The target is diphthamide biosynthesis protein 4 from Harpellales, or possibly one domain of it: MQNGQIDHYKTLGVDRLATFEEIKNRYRQLVLQLHPDKSQNLDTSAYEQVSNAWKVLKDANSRLRYDNEILNKGVKEDGIINENVDLEEMEFNQDTLDYTYGCRCSGNYIINEEDLERGVDIVGCDMCSLKIRVLYELNE

The starting design is an 84-residue minibinder: NPNPNLKSMKKISKLLIQIIEAMLKLAAARGDEKRREMYRAEIIKLIREMVAEAKKGGVDEKKVIKIPKNAFARIMIEAYKANQ

Predicted starting complex, target first:
């Protein structure tokens, strides 16, 4: 299911921290390439997506609401890294030999021995789409 | 706890050696799921014994459990580095 959250930053090809000027310049470039007069029977959907992204991101208030909406809903494939967590801050479960850290959604981030052996450092919550980066800096 | 039972501290030290040995065996058993399951169960059992001994001897359980927590992570991370 598309969750109805088209990533407007991805649509414009800009970073989520992009300045207004970067967003505006990218919008201008894309509009010139995708304008219906130039794209005969093609890409009306792409033009509409670019126009919708601009409508949301051109205004500081609508951009802020959009950014907060993304944060609350999360994007599964490109999930938001919520924080960096030292492995020492994680709880050690002596019954499973797992390291766990609580998510604000009441789910958990879990690292097991196989994760450590594979060098996995980005871990997703088991209930939502938030992610953490686990830091393996053990006291040397 | 300023006066932990010396007999319990000696037992805890022996159990920690056994725990570390089992963790090393777990790391060495790459690709052998039956052996890895066996060593995981052994580690869990030994840790439970160590915590029980800490309770009996008045030793701080949180301090004691930190040792196998850090050792397990270090052993598994070193196994990762060795296979790079």

The site combines greasy and acidic surfaces. The target's F92, L97 and Y99 offer nonpolar side chains, with Q94 and D95 in the loop between them, while its helices supply E88, E113, L116 and E117. The binder meets them mainly with its second and third helices. Every structure and outcome here is a computed prediction, and none has been tested experimentally. Each mutant is compared with the parent, the best design up to that point.

The binder's I47, in the second helix, rests against the target's F92 and Q94. What happens with I47L? The modelled interaction gets much weaker, and the mutant has no reliable placement on the target. Leucine is as large and greasy as isoleucine but branches farther from the backbone, so shape may matter here.

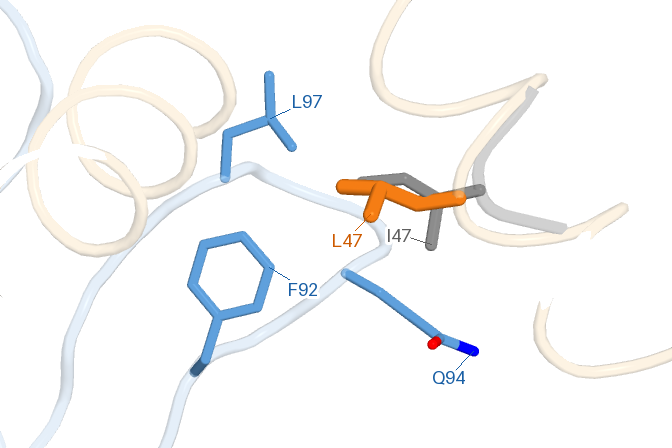
I47L on the parent's pose near F92, Q94 and L97, with the old side chain gray, the new one orange and target residues blue. In every panel, a dashed line is a polar contact in that particular model; the text counts only contacts that most of the models share.

In the third helix, the binder's A73 makes a backbone hydrogen bond to the target's Y99. How does A73T fare? The result is a far weaker modelled interaction, again without a trustworthy pose. Threonine is bulkier and less suited to helices, and it probably crowds this close approach.

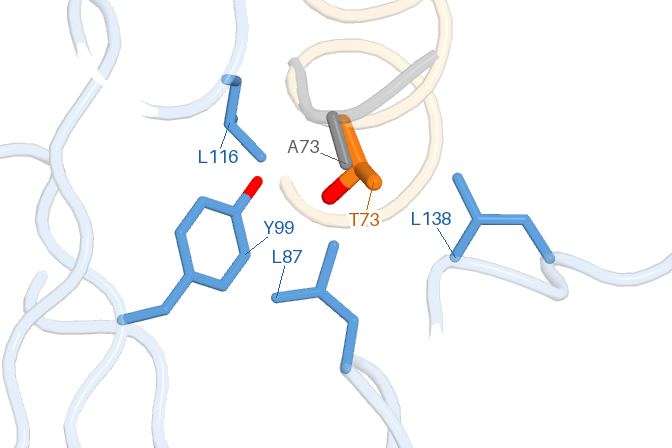
A73T on the parent's pose, with target residues L87, Y99, L116 and L138.

Nearby, the binder's N70 only grazes the target's E88 and L138. What does N70R do? The modelled interaction gets stronger, and this mutant becomes the parent. Arginine lies against E88 and forms salt bridges with it and E140, suggesting that a long, positive side chain suits this acidic edge. Elsewhere, the binder's L26 and F72 pick up contacts with the target's E113 and L116, respectively.

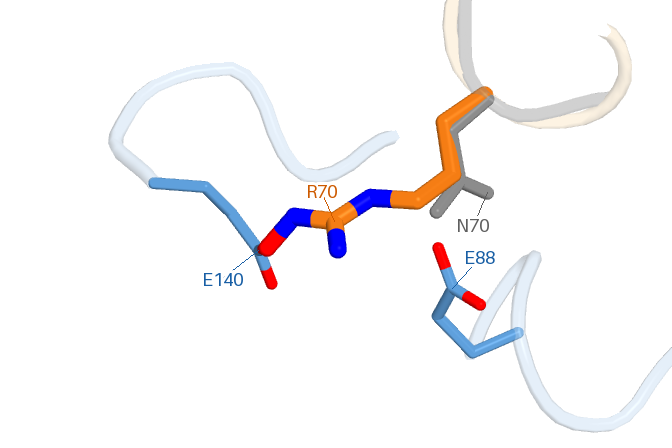
N70R beside the target's E88 and E140.

Toward the end of the third helix, the binder's Y80 covers the target's E117, R118 and G119. Does Y80H make a difference? The modelled interaction stays about the same, so tyrosine remains. Histidine covers the same stretch and adds a hydrogen bond to the backbone of E117, which may offset its smaller ring.

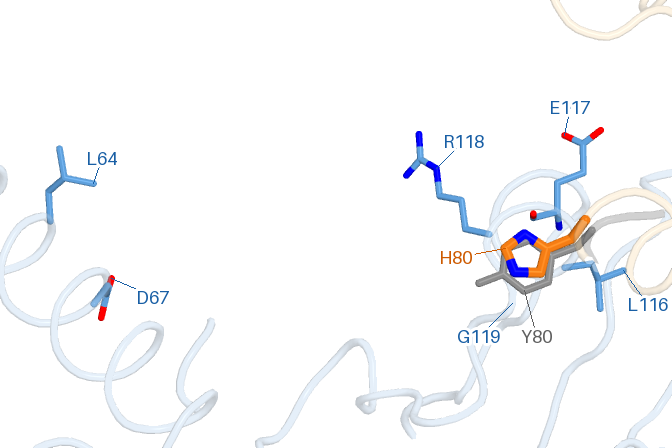
Y80H with target residues L116 to G119, L64 and D67.

In the current parent, the binder's I47 leans on the target's Q94. What follows from I47D? The modelled interaction weakens sharply. Aspartate still touches Q94, but it replaces nonpolar surface with a negative charge on an already acidic site, a likely source of the loss.

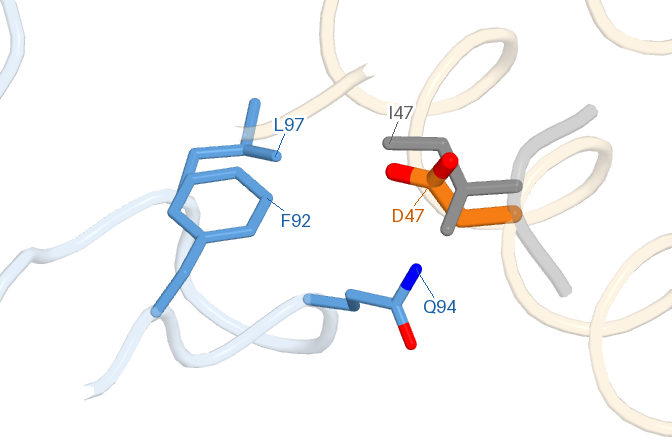
I47D near the target's F92, Q94 and L97.

The binder's R40, in the second helix, forms a salt bridge with the target's E113. How does R40K compare? There is little change in the modelled interaction, and arginine stays. Lysine keeps the bridge and lies against L97 and E113, although a few contacts elsewhere disappear. Either positive side chain seems able to serve.

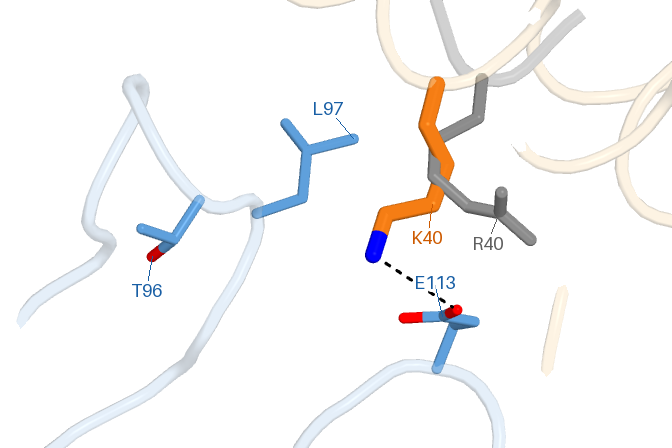
R40K with the target's T96, L97 and E113.

One turn along, the binder's I44 sits against the target's D95 and L97. What comes of I44E? The modelled interaction gets much weaker. Glutamate touches the same residues, but now a negative charge faces both an aspartate and a greasy leucine. Repulsion and the cost of shedding water probably account for the drop.

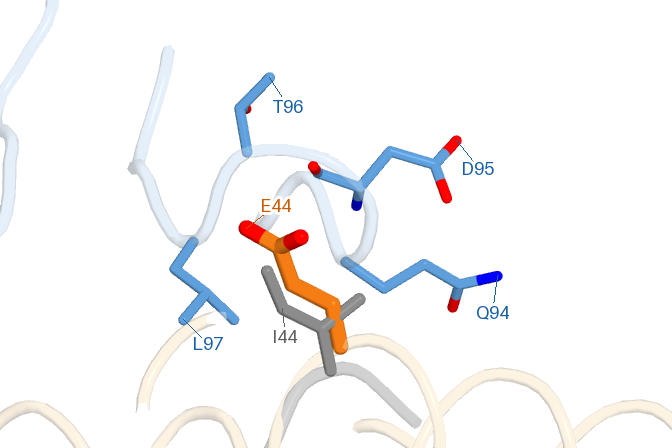
I44E beside target residues Q94 to L97.

The binder's K69, in the third helix, hydrogen bonds to the target's backbone at E88 and M90, lies along E88, F92 and Y99, and makes a backbone hydrogen bond to Y99. What is the effect of K69M? The modelled interaction is essentially unchanged, and lysine is kept. Methionine gives up the bonds to E88 and M90 but retains the other contacts and also nestles against L87 and M90. Extra nonpolar contact appears to compensate for the lost polar tip.

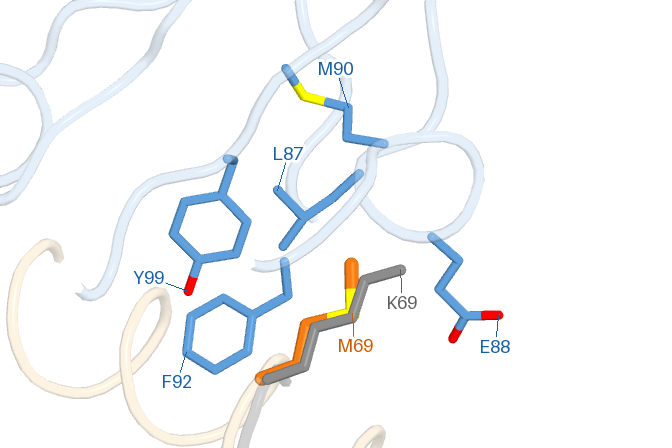
K69M among the target's L87, E88, M90, F92 and Y99.

In the same helix, the binder's F72 contacts the target's L97, Y99, E113 and L116. Where does F72L lead? It strengthens the modelled interaction and is carried forward. Leucine keeps L97 and E113, leaves Y99 and L116, and reaches F92, while the binder's I47 regains its own contact with F92. The smaller side chain may let both helices settle more comfortably onto this patch.

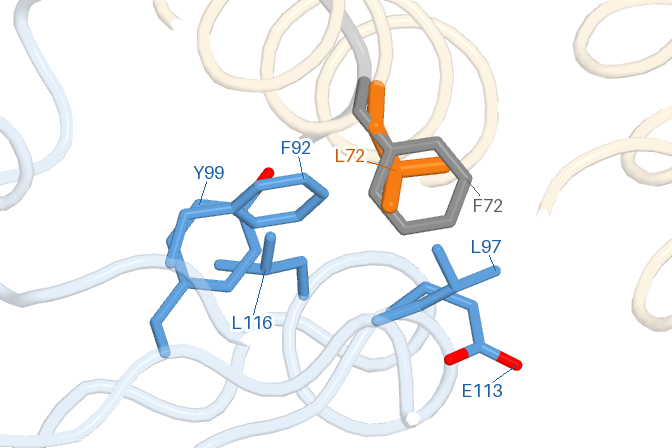
F72L with the target's F92, L97, Y99, E113 and L116.

The binder's R48, in the second helix, pairs with the target's D95 in a salt bridge. What happens with R48L? The modelled interaction gets weaker, and the parent stands. Leucine touches Q94 instead, which apparently cannot make up for leaving D95 without its positive partner.

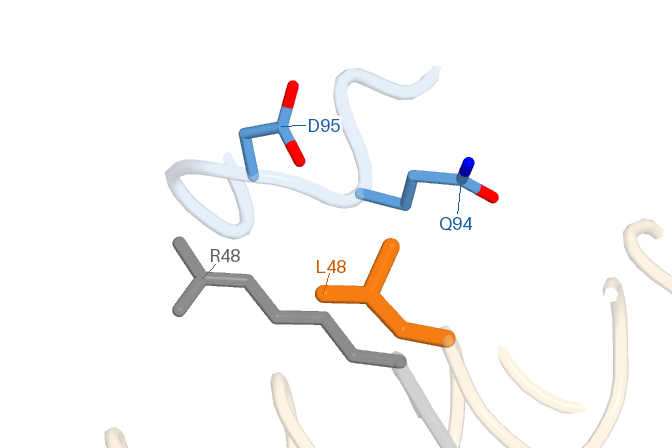
R48L near the target's Q94 and D95.

Earlier in that helix, the binder's R36 forms a salt bridge with the target's E117. How does R36H turn out? The modelled interaction weakens, so arginine is retained. Histidine, shorter and mostly uncharged, rests on E114 and loses the bridge. The binder's R30 and A79 now touch E117, and its R40 bonds to the backbone of T96, but these gains seem not to replace the charge pair.

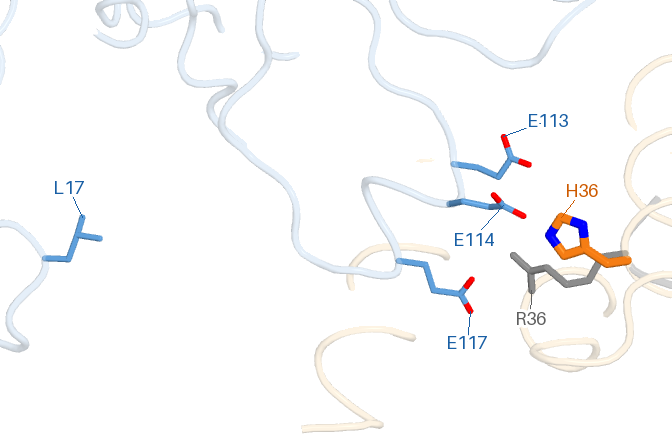
R36H with the target's E113, E114, E117 and L17.

The binder's L26, in the first helix, just brushes the target's E113, and its V51, in the second, just brushes Q94. What do L26Y and V51Q do together? The modelled interaction gets stronger, and both substitutions enter the parent. Tyrosine lies against E113 and hydrogen bonds to it, glutamine hydrogen bonds to Q94, and the binder's R40 gains a bond to the backbone of T96. Longer side chains with polar tips plausibly suit these polar neighbors, though neither substitution can be credited separately.

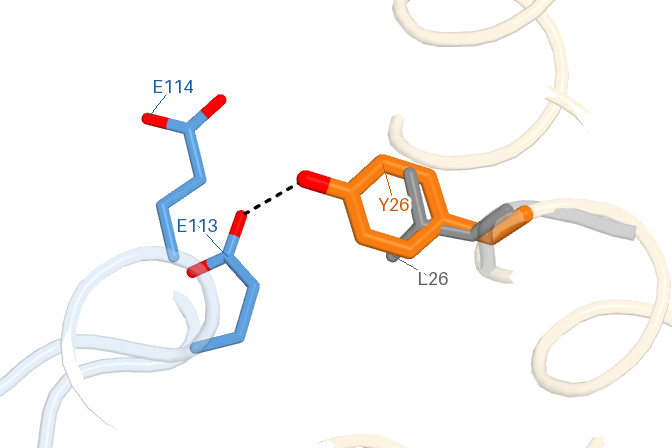
L26Y beside the target's E113 and E114.

The binder's I43, in the second helix, touches the target's L97, while its Y80 still covers E117 through G119. What results from combining I43M and Y80Q? The modelled interaction becomes far weaker, with no dependable pose. The pair trades a branched side chain and a flat ring for more flexible ones, and either or both could be responsible.

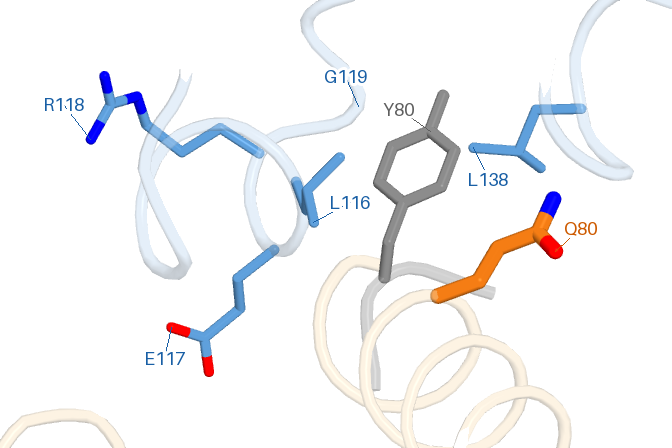
Y80Q on the parent's pose, with target residues L116 to G119 and L138.

With the binder's I43 still against the target's L97, what about I43P alone? The modelled interaction gets weaker, and isoleucine stays. Proline makes no consistent contact with the target, and the binder's Q51 loses its bond to Q94. Proline lacks the backbone NH that a helix relies on, so distortion may add to the cost, despite a new salt bridge from the binder's R30 to E117.

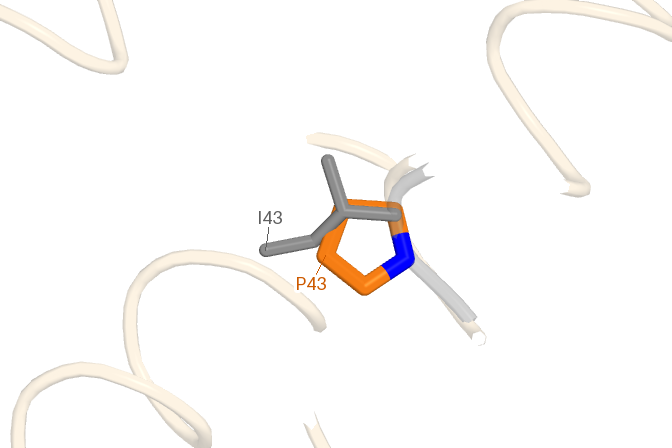
I43P, with no target residue close enough to be drawn.

Near the binder's C-terminus, K81 touches the target's L138. Does K81L change things? The modelled interaction holds roughly steady, and lysine is kept. Although two leucines might be expected to pair, the new one finds no lasting contact with the target, suggesting that this peripheral position contributes little.

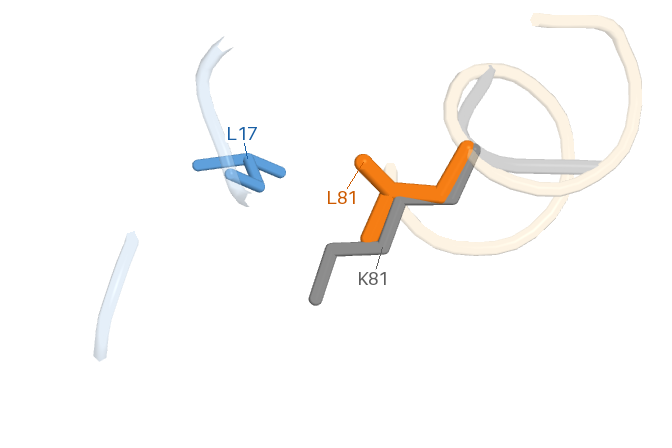
K81L with the target's L17.

In the parent, the binder's I47 lies on the target's F92 and Q94, and its R70 forms a salt bridge with E88. How do I47Y and R70H fare as a pair? The modelled interaction is greatly weakened, and no convincing pose emerges. Tyrosine may be too large for a position sensitive to shape, and histidine is a poorer partner for E88, but their effects cannot be separated.

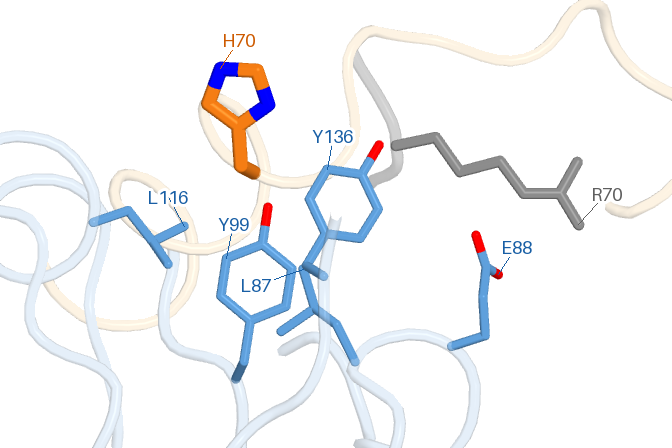
R70H on the parent's pose, with the target's L87, E88, Y99, L116 and Y136.

The binder's L72 contacts the target's F92, L97 and E113. What does L72F do, now that Y26 and Q51 are present? The modelled interaction gets much weaker, so leucine remains. Phenylalanine returns to Y99 and L116 but leaves F92, and the binder's M76 loses contact with E113. This agrees with the earlier comparison at this position and suggests that leucine fits the space better, although the contacts do not explain why the loss is so large.

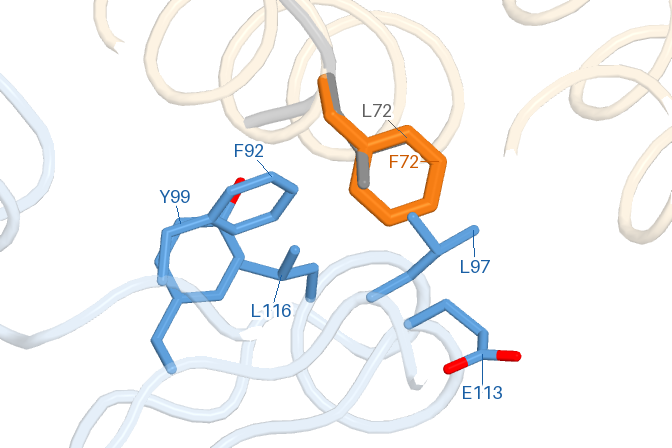
L72F with the target's F92, L97, Y99, E113 and L116.

The best design overall carries L26Y, V51Q, N70R and F72L. It has a confidently predicted interface and a much stronger modelled interaction than the starting design.

Its sequence is: NPNPNLKSMKKISKLLIQIIEAMLKYAAARGDEKRREMYRAEIIKLIREMQAEAKKGGVDEKKVIKIPKRALARIMIEAYKANQ

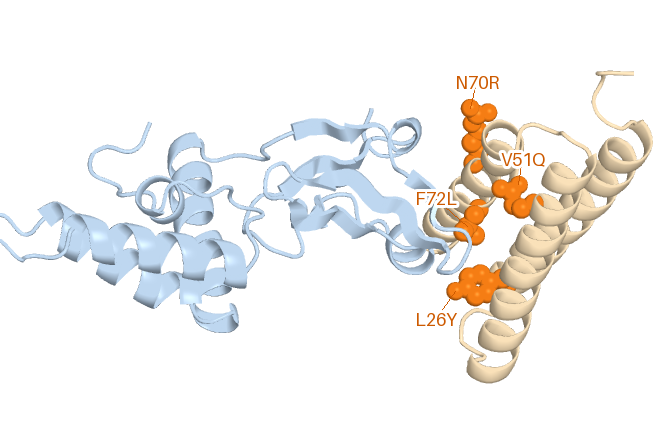
The final complex, with the target pale blue, the binder pale orange and side chains that differ from the start as orange spheres.

For this target, the predictions favor a closely fitted nonpolar center. The binder's I43, I44, I47 and L72 cover the surface around the target's F92 and L97, with isoleucine preferred to leucine at 47 and leucine to phenylalanine at 72. Small A73 sits against the target's Y99, and position 69 takes a long side chain, either lysine or methionine. The binder's M76 and I77 extend the contact toward the target's L116 and Y136, though neither was varied.

Around that center, the predictions favor long, positive side chains facing the target's acids: the binder's R36 for E117, arginine or lysine at 40 for E113, R48 for D95 and R70 for E88. The binder's Y26 and Q51, favored as a pair, add hydrogen bonds to E113 and Q94, and either tyrosine or histidine serves at 80. The changes to avoid in the binder are negative charge at 44 or 47, threonine at 73, proline at 43, and giving up the salt bridges at 36 and 48.